# Substitutions in a nanobody against bacterial acylphosphatase

Target, a bacterial acylphosphatase: MNQRARIIVKGIVQGVYFRDSTRRKAVDLHVTGIVRNRPDGTVEIVCEGPEEAIKGLIEWCGHGPRGAFVEGLEITWGTCTAEFRDFRIVY

Starting nanobody, numbered sequentially along the chain: EVQLVESGGGVVQPGGSLRLSCAASGFTLPVLFTYWYRQAAGIERELIASISLDGGTRYADSVKGRFTISRDNSENTMYLQMNSLRAEDTGLYYCVKLPPLGSSGNHYIYKIHWGQGTLVTVSS

Predicted starting complex, target first:
């Protein structure tokens, strides 16, 4: 059964290839959704997929790519809407 | 108040072994992740091992097969077993945890906390 999560990644996470790395990880995990930089300096991911795949993506977000320094995560779980067909970077 | 205390560092010859411990207190809910980082002098810190709430482990390629992260019967004490140590493993080793600040329904907030580090020196 597919689930939905919103993940807010806090820390030194913009300008370090976080979005590109997240897209690659999400594709490997077969997770759909989006990733974007927010004006407050955080990275936002909205994703859908099997719960275990989403947990894998959350685990990745806990450390991020080399150069990132993750200081916190905010995770909101919700009902899958099936609105995504792939995983994209949104600007 | 969250406290992380690392121990077990020391001086060891190449090929030797050390076991690091990370004792934690000051929170009652399970942490999302525990990490071991290391930092050599003048170099960026490196994530070397992690263990998730569900017990899943990950390792940096540089230590895979030589280092093992584990925990005791509680999530408050974690270990890093380091075998086949090399000179490049020299550095300050940090225990890092992502303890919960709180939760409300389906909403979870986690914030990073670092220990003070324990020194590992690999030299002949």
């Amino acid at each position: 059964m597919n689930q939905r999560a919103r993940i807010i990644v806090k820390g030194i996470v913009q300008g370090v290839y976080f979005r590109d790395s997240t897209r690659r990880k999400a594709v490997d995990l077969h997770v759909t959704g989006i990733v974007r930089n927010r004006p407050d300096g955080t990275v936002e991911i909205v994703c859908e997929g099997p719960e275990e795949a989403i947990k894998g993506l959350i685990e990745w977000c806990g450390h991020g790519p080399r150069g990132a320094f993750v200081e916190g995560l905010e995770i909101t779980w919700g009902t899958c809407t099936a609105e995504f067909r792939d995983f994209r970077i949104v600007y | 108040e969250v406290q992380l205390v690392e121990s077990g560092g020391g001086v060891v010859q190449p090929g030797g072994s050390l076991r690091l411990s990370c004792a934690a207190s000051g929170f009652t809910l399970p942490v999302l992740f525990t990490y071991w980082y290391r930092q050599a002098a003048g170099i960026e810190r490196e994530l070397i091992a992690s263990i998730s709430l569900d017990g899943g482990t990950r390792y940096a390629d540089s230590v895979k097969g030589r280092f093992t992260i584990s925990r005791d019967n509680s999530e408050n004490t974690m270990y890093l077993q380091m075998n086949s140590l090399r000179a490049e493993d020299t550095g300050l080793y940090y225990c890092v945890k992502l303890p919960p600040l709180g939760s409300s329904g389906n909403h979870y907030i986690y914030k990073i906390h670092w220990g003070q580090g324990t020194l590992v020196t690999v030299s002949s």

All structures and outcomes here were computed from models of the interface, and none was measured.

## Round 1: G56V

G56V was evaluated for its effect on binding, and the prediction was favorable. Neither glycine nor valine at this CDR2 position kept a steady contact with the target, so the contacts did not explain the gain. The variant replaced the starting nanobody as the reference, the best design so far.

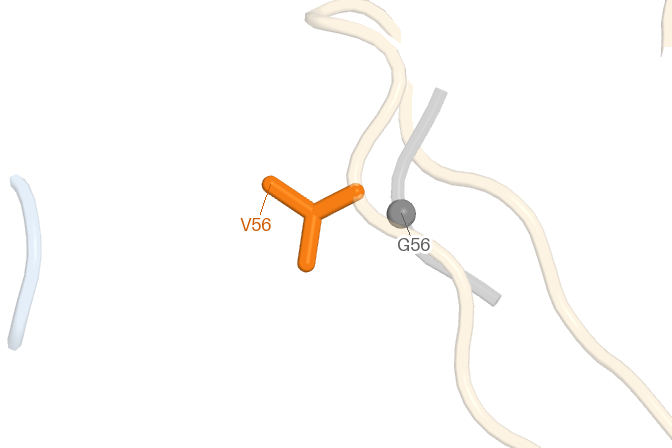
G56V, with no target residue near enough to draw; close-ups show old side chains in gray, new ones in orange and target residues in blue. Throughout, dashed lines are the polar contacts of just the one model drawn; only those that persist from model to model count as bonds in the text.

## Round 2: H107T and Y110L

In mutant H107T/Y110L, predicted binding was greatly diminished. In the reference CDR3, His107 hydrogen-bonded to target Glu74 and Thr76, while Tyr110 paired its backbone with target Leu73 and rested against Ile75. The mutant could not be placed reliably and was dropped. Its smaller side chains may have given too little support along this target strand.

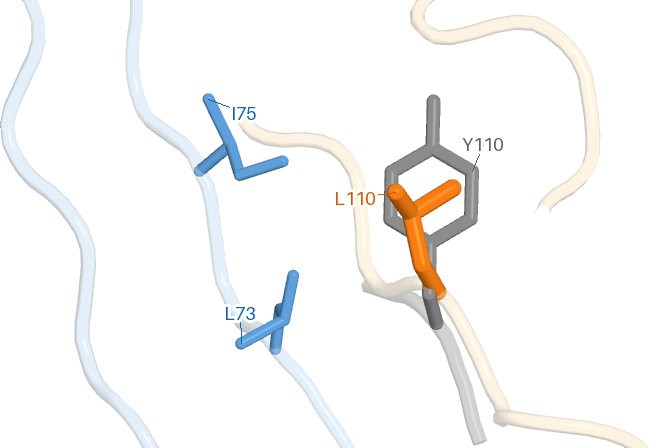
Y110L, with target Leu73 and Ile75.

## Round 3: H107K and Y108V

The prediction was that H107K with Y108V weakened binding. In CDR3, Lys107 formed a salt bridge with target Glu74 but lacked the histidine's hydrogen bond to Thr76. Binder Val108 kept the backbone bond to target Ile75 but lost the tyrosine's contact with Trp77. Either loss may have outweighed the new charge pair, and the reference stood.

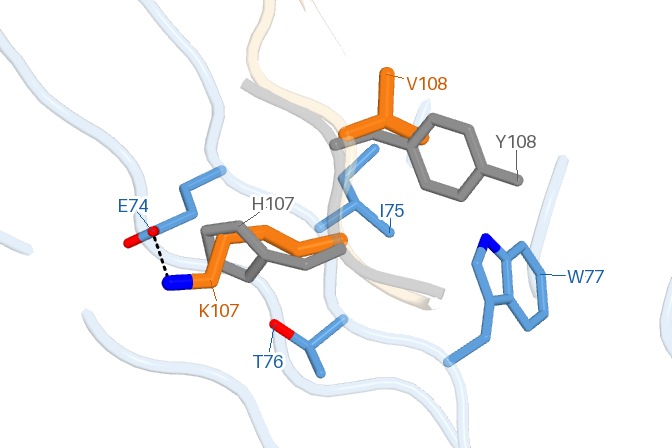
H107K and Y108V, with target Glu74, Ile75, Thr76 and Trp77.

## Round 4: L98M

L98M was evaluated, and the computed call was neutral. Leu98 in CDR3 lay against target Leu73, and the longer methionine also reached Gly72. Meanwhile, binder Ile112 lost contact with target Val70, perhaps offsetting that addition. The reference was unchanged.

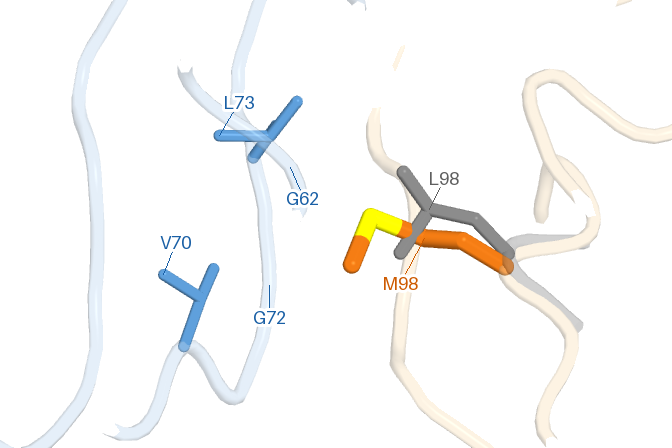
L98M, with target Gly62, Val70, Gly72 and Leu73.

## Round 5: F33N, R58K, N106A and I109Y

For mutant F33N/R58K/N106A/I109Y, modelled binding fell sharply. The substitutions spanned all three CDRs. On the target helix, binder Phe33 had covered Ile58 and Glu59, and binder Arg58 had touched Glu59. On the strand, binder Asn106 and Ile109 had met target Trp77 and Glu74, respectively. No dependable pose emerged, so the set was discarded without any one substitution taking the blame.

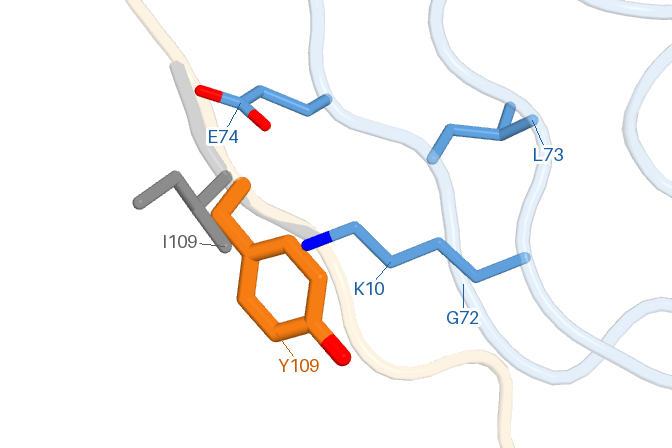
I109Y, with target Lys10, Gly72, Leu73 and Glu74.

## Round 6: L53D

L53D was predicted to strengthen binding. Leu53 in CDR2 had no lasting target contact, whereas aspartate just grazed target Lys55. A negative charge near that lysine plausibly helped even without close packing. Binder Leu32 also gained contact with target Ile58, and binder Asn106 added a hydrogen bond to the backbone of target Trp77. L53D joined G56V in the reference.

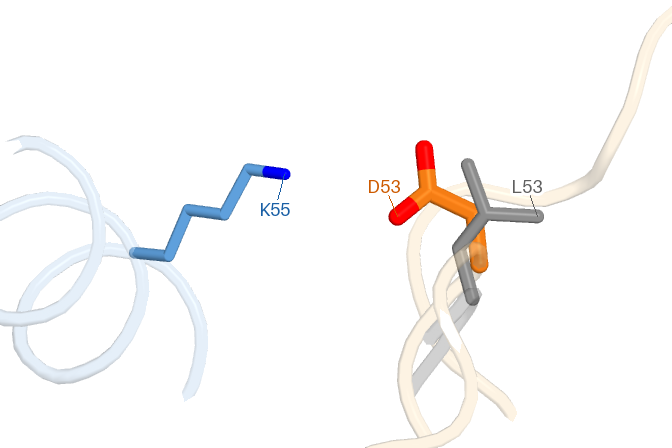
L53D, with target Lys55.

## Round 7: I112F

I112F was assessed, and the predicted effect was unfavorable. Ile112 in CDR3 sat against target Val70 and Glu71, with a backbone hydrogen bond to the latter. Phenylalanine kept these contacts and added target Gly62 and Gly72, but binder Tyr35 parted from target His63, and binder Leu98 from target Leu73. The bulky ring may have displaced its neighbors, and it was not kept.

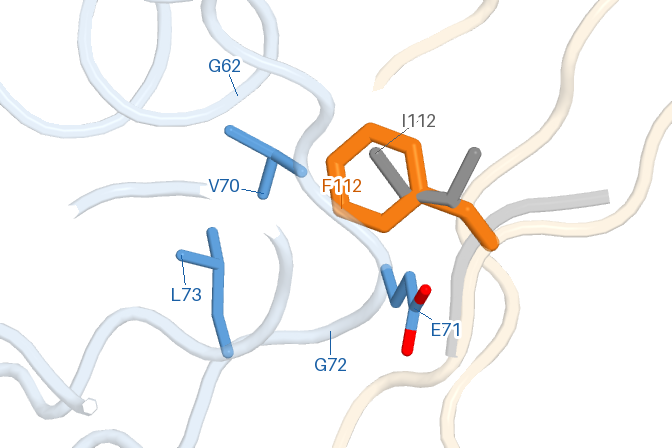
I112F, with target Gly62, Val70, Glu71, Gly72 and Leu73.

## Round 8: L98M and I112L

In mutant L98M/I112L, predicted binding was enhanced. Both CDR3 positions kept their target partners, Leu73 for Met98, and Val70 and Glu71 for Leu112. Elsewhere, target Lys55 gained packing from binder Phe33 and a salt bridge with binder Asp53. The reshaped hydrophobic pair may have seated the nanobody better against the helix. Both substitutions entered the reference.

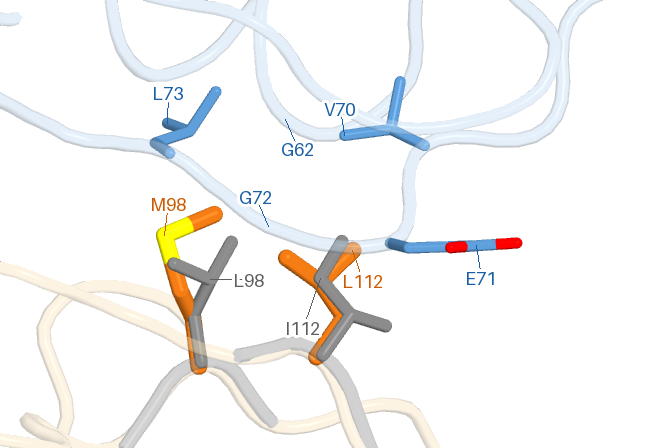
I112L and L98M, with target Gly62, Val70, Glu71, Gly72 and Leu73.

## Round 9: L112I

The model suggested that L112I greatly weakened binding. Isoleucine held on to target Glu71 but lost Val70. Binder Phe33 also lost its packing against target Lys55, as did binder Tyr35 and Ser50 against target Glu59. Isoleucine branches closer to the backbone than leucine, a shape that apparently fitted this version of the nanobody poorly. Leu112 stayed.

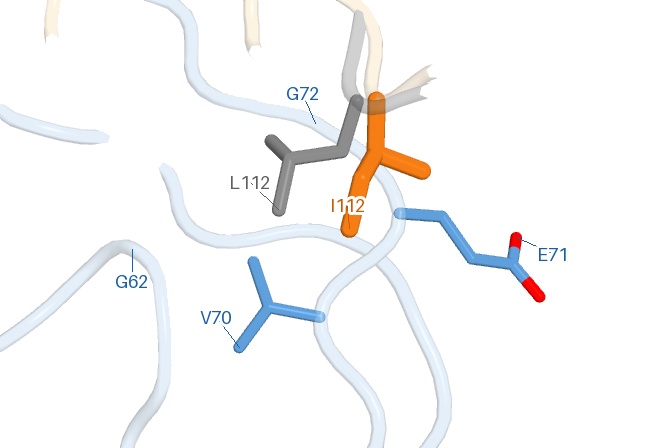
L112I, with target Gly62, Val70, Glu71 and Gly72.

## Round 10: L29G and L112I

L29G and L112I were evaluated together, and the computed call was unfavorable. Position 29 in CDR1 made no stable target contact before or after. Binder Ile112 again missed target Val70, and the salt bridge from binder Asp53 to target Lys55 disappeared. The decline was milder than with L112I alone, for reasons the contacts did not reveal, but the reference remained.

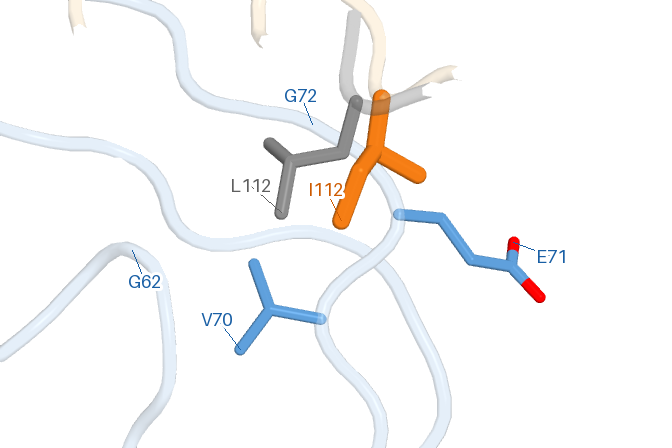
L112I, with target Gly62, Val70, Glu71 and Gly72.

## Round 11: Y35F

For mutant Y35F, computed binding was greatly diminished. Tyr35 in CDR1 lay across target Glu59, Gly62 and His63 and hydrogen-bonded to the Glu59 backbone. Phenylalanine preserved the packing but had no hydroxyl for that bond, and binder Phe33 lost touch with target Lys55. The hydroxyl probably helped anchor CDR1 on the helix. Tyrosine was retained.

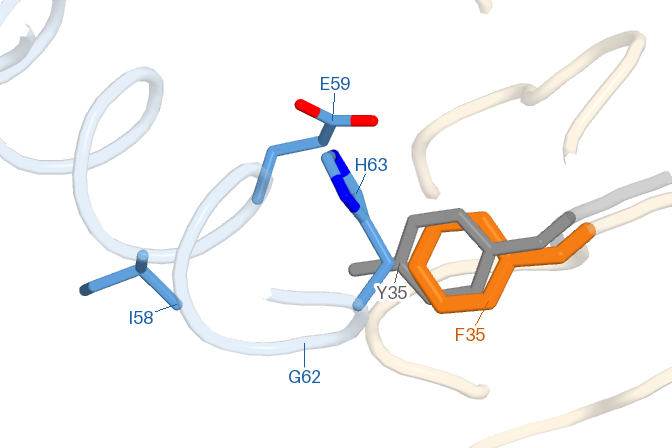
Y35F, with target Ile58, Glu59, Gly62 and His63.

## Round 12: V31I and L112I

V31I with L112I was expected from the model to weaken binding severely. Neither residue at CDR1 position 31 engaged the target steadily. Binder Ile112 lacked the contact with target Val70, and binder Tyr35 shifted its hydrogen bond from the backbone of target Glu59 to that of Gly62. The result resembled L112I alone, and the pair was set aside.

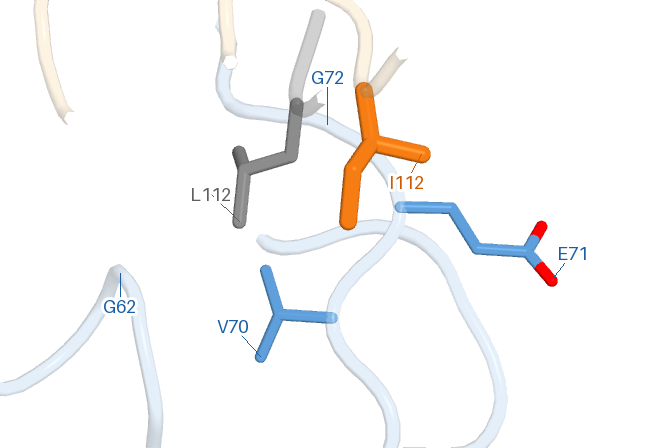
L112I, with target Gly62, Val70, Glu71 and Gly72.

## Round 13: L32I and F33Y

L32I with F33Y was assessed, and the prediction was strongly unfavorable. In the reference CDR1, Leu32 brushed target Lys55, Ile58 and Ile75, while Phe33 pressed against target Lys55, Ile58 and Glu59. An added hydroxyl or altered branching might have disturbed this fit, but the modelled complex was too uncertain to tell. Neither substitution was kept.

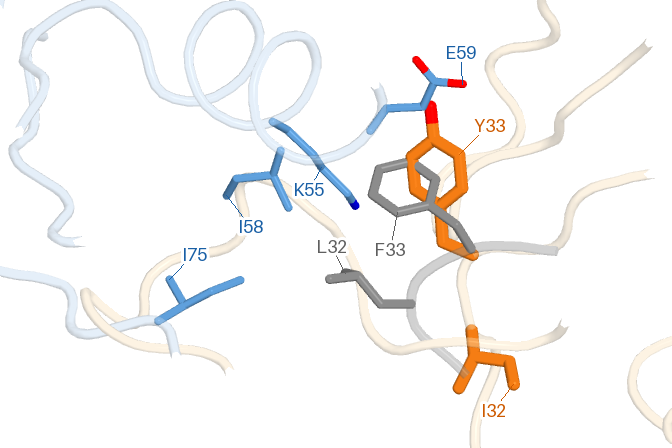
F33Y and L32I laid onto the earlier design's pose, with target Lys55, Ile58, Glu59 and Ile75.

## Round 14: S50E, N106G, Y110W and L112I

In mutant S50E/N106G/Y110W/L112I, predicted binding dropped steeply. Ser50 in CDR2 had hydrogen-bonded to target Glu59. Glutamate bonded to target His63 instead and brought a potentially repelling charge beside Glu59.

In CDR3, the backbone bonds survived, but Gly106 lost packing against target Trp77, Trp110 leaned on target Leu73 instead of Ile75, and Ile112 missed target Val70. With L112I already costly alone, the share of the other substitutions was unclear. The reference stood.

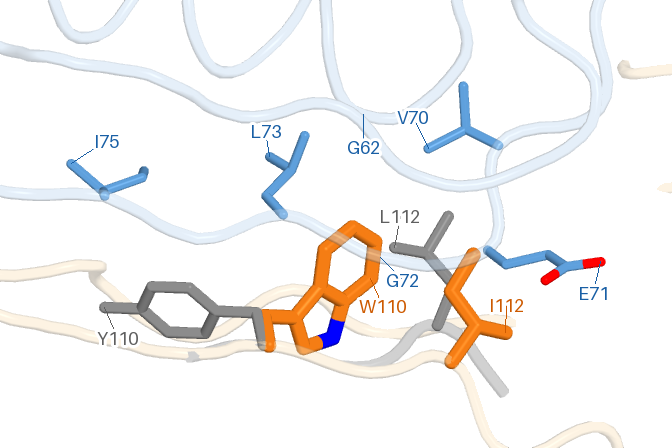
Y110W and L112I, with target Gly62, Val70, Glu71, Gly72, Leu73 and Ile75.

## Round 15: L29G, P99I, Y108K and L112I

The prediction was that L29G, P99I, Y108K and L112I together strengthened binding. Positions 29 in CDR1 and 99 in CDR3 had no persistent target contact in either form. Binder Lys108 kept the backbone bond to target Ile75 but gave up the tyrosine's packing against Trp77. This time binder Ile112 retained target Val70, and framework Glu44 gained contact with target Arg66.

Because L29G with L112I had fared worse, the difference lay in adding P99I, Y108K or both. Removing a rigid proline may have let CDR3 settle differently, although no variant isolated that effect. All four were carried forward.

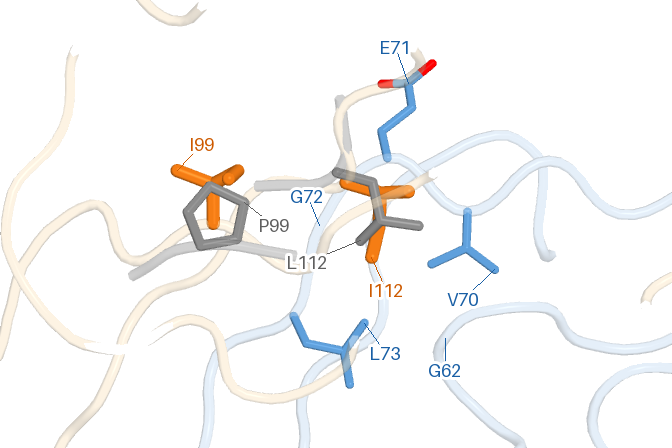
L112I and P99I, with target Gly62, Val70, Glu71, Gly72 and Leu73.

## Round 16: I109V

I109V was evaluated, and the predicted effect was neutral. Both side chains at this CDR3 position rested against target Glu74, suggesting that isoleucine's extra carbon contributed little. The reference kept Ile109.

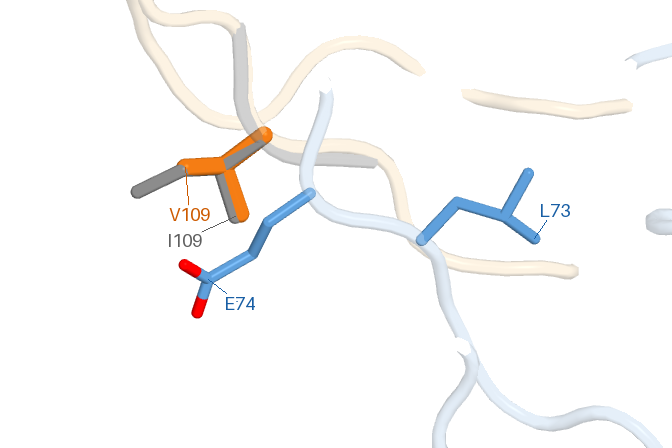
I109V, with target Leu73 and Glu74.

## Round 17: K108M

In mutant K108M, modelled binding was essentially preserved. Both lysine and methionine at this CDR3 position met the target only through a backbone hydrogen bond to Ile75, so the positive charge seemed dispensable. Lys108 remained in the reference.

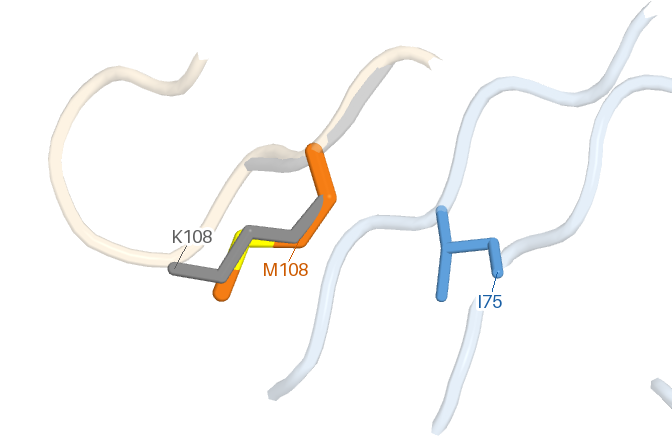
K108M, with target Ile75.

## The final reference

The round 15 variant was the best overall, with predicted binding far better than that of the start. It carried L29G, L53D, G56V, L98M, P99I and Y108K, with position 112 back at isoleucine.

Final sequence: EVQLVESGGGVVQPGGSLRLSCAASGFTGPVLFTYWYRQAAGIERELIASISDDGVTRYADSVKGRFTISRDNSENTMYLQMNSLRAEDTGLYYCVKMIPLGSSGNHKIYKIHWGQGTLVTVSS

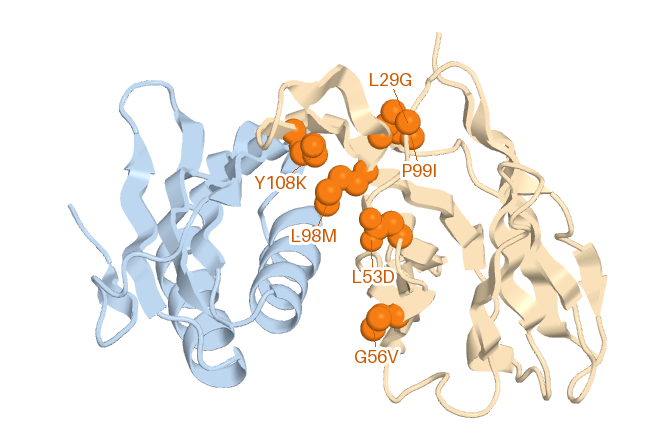
The final complex, with the target pale blue, the binder pale orange and side chains that differ from the start as orange spheres.

## What the predictions favored

Along the target strand from Glu71 to Trp77, the predictions favored backbone pairing through binder positions 106, 108, 110 and 112. The best designs kept His107 for hydrogen bonding and Tyr110 for packing against target Ile75. Binder position 108 accepted lysine or methionine, and 109 isoleucine or valine. Methionine at 98 supplied hydrophobic contact with target Leu73. Position 112 did best with an aliphatic side chain that reached target Val70, and the choice between leucine and isoleucine depended on the surrounding sequence.

Against the target helix, the favored binder offered an aromatic Phe33, a Tyr35 with its hydroxyl intact, a small polar Ser50 beside target Glu59, and acidic Asp53 and Asp54 around target Lys55. Framework Glu44, Leu47 and Trp114 extended the interface to target Arg66, His63 and Phe69, respectively. Binder Val56 was preferred to glycine despite making no steady contact.

The predictions argued against phenylalanine at binder position 35 or 112. Less certainly, because these substitutions came in groups, they also discouraged an acid at 50 and the replacement of Phe33, His107 or Tyr110.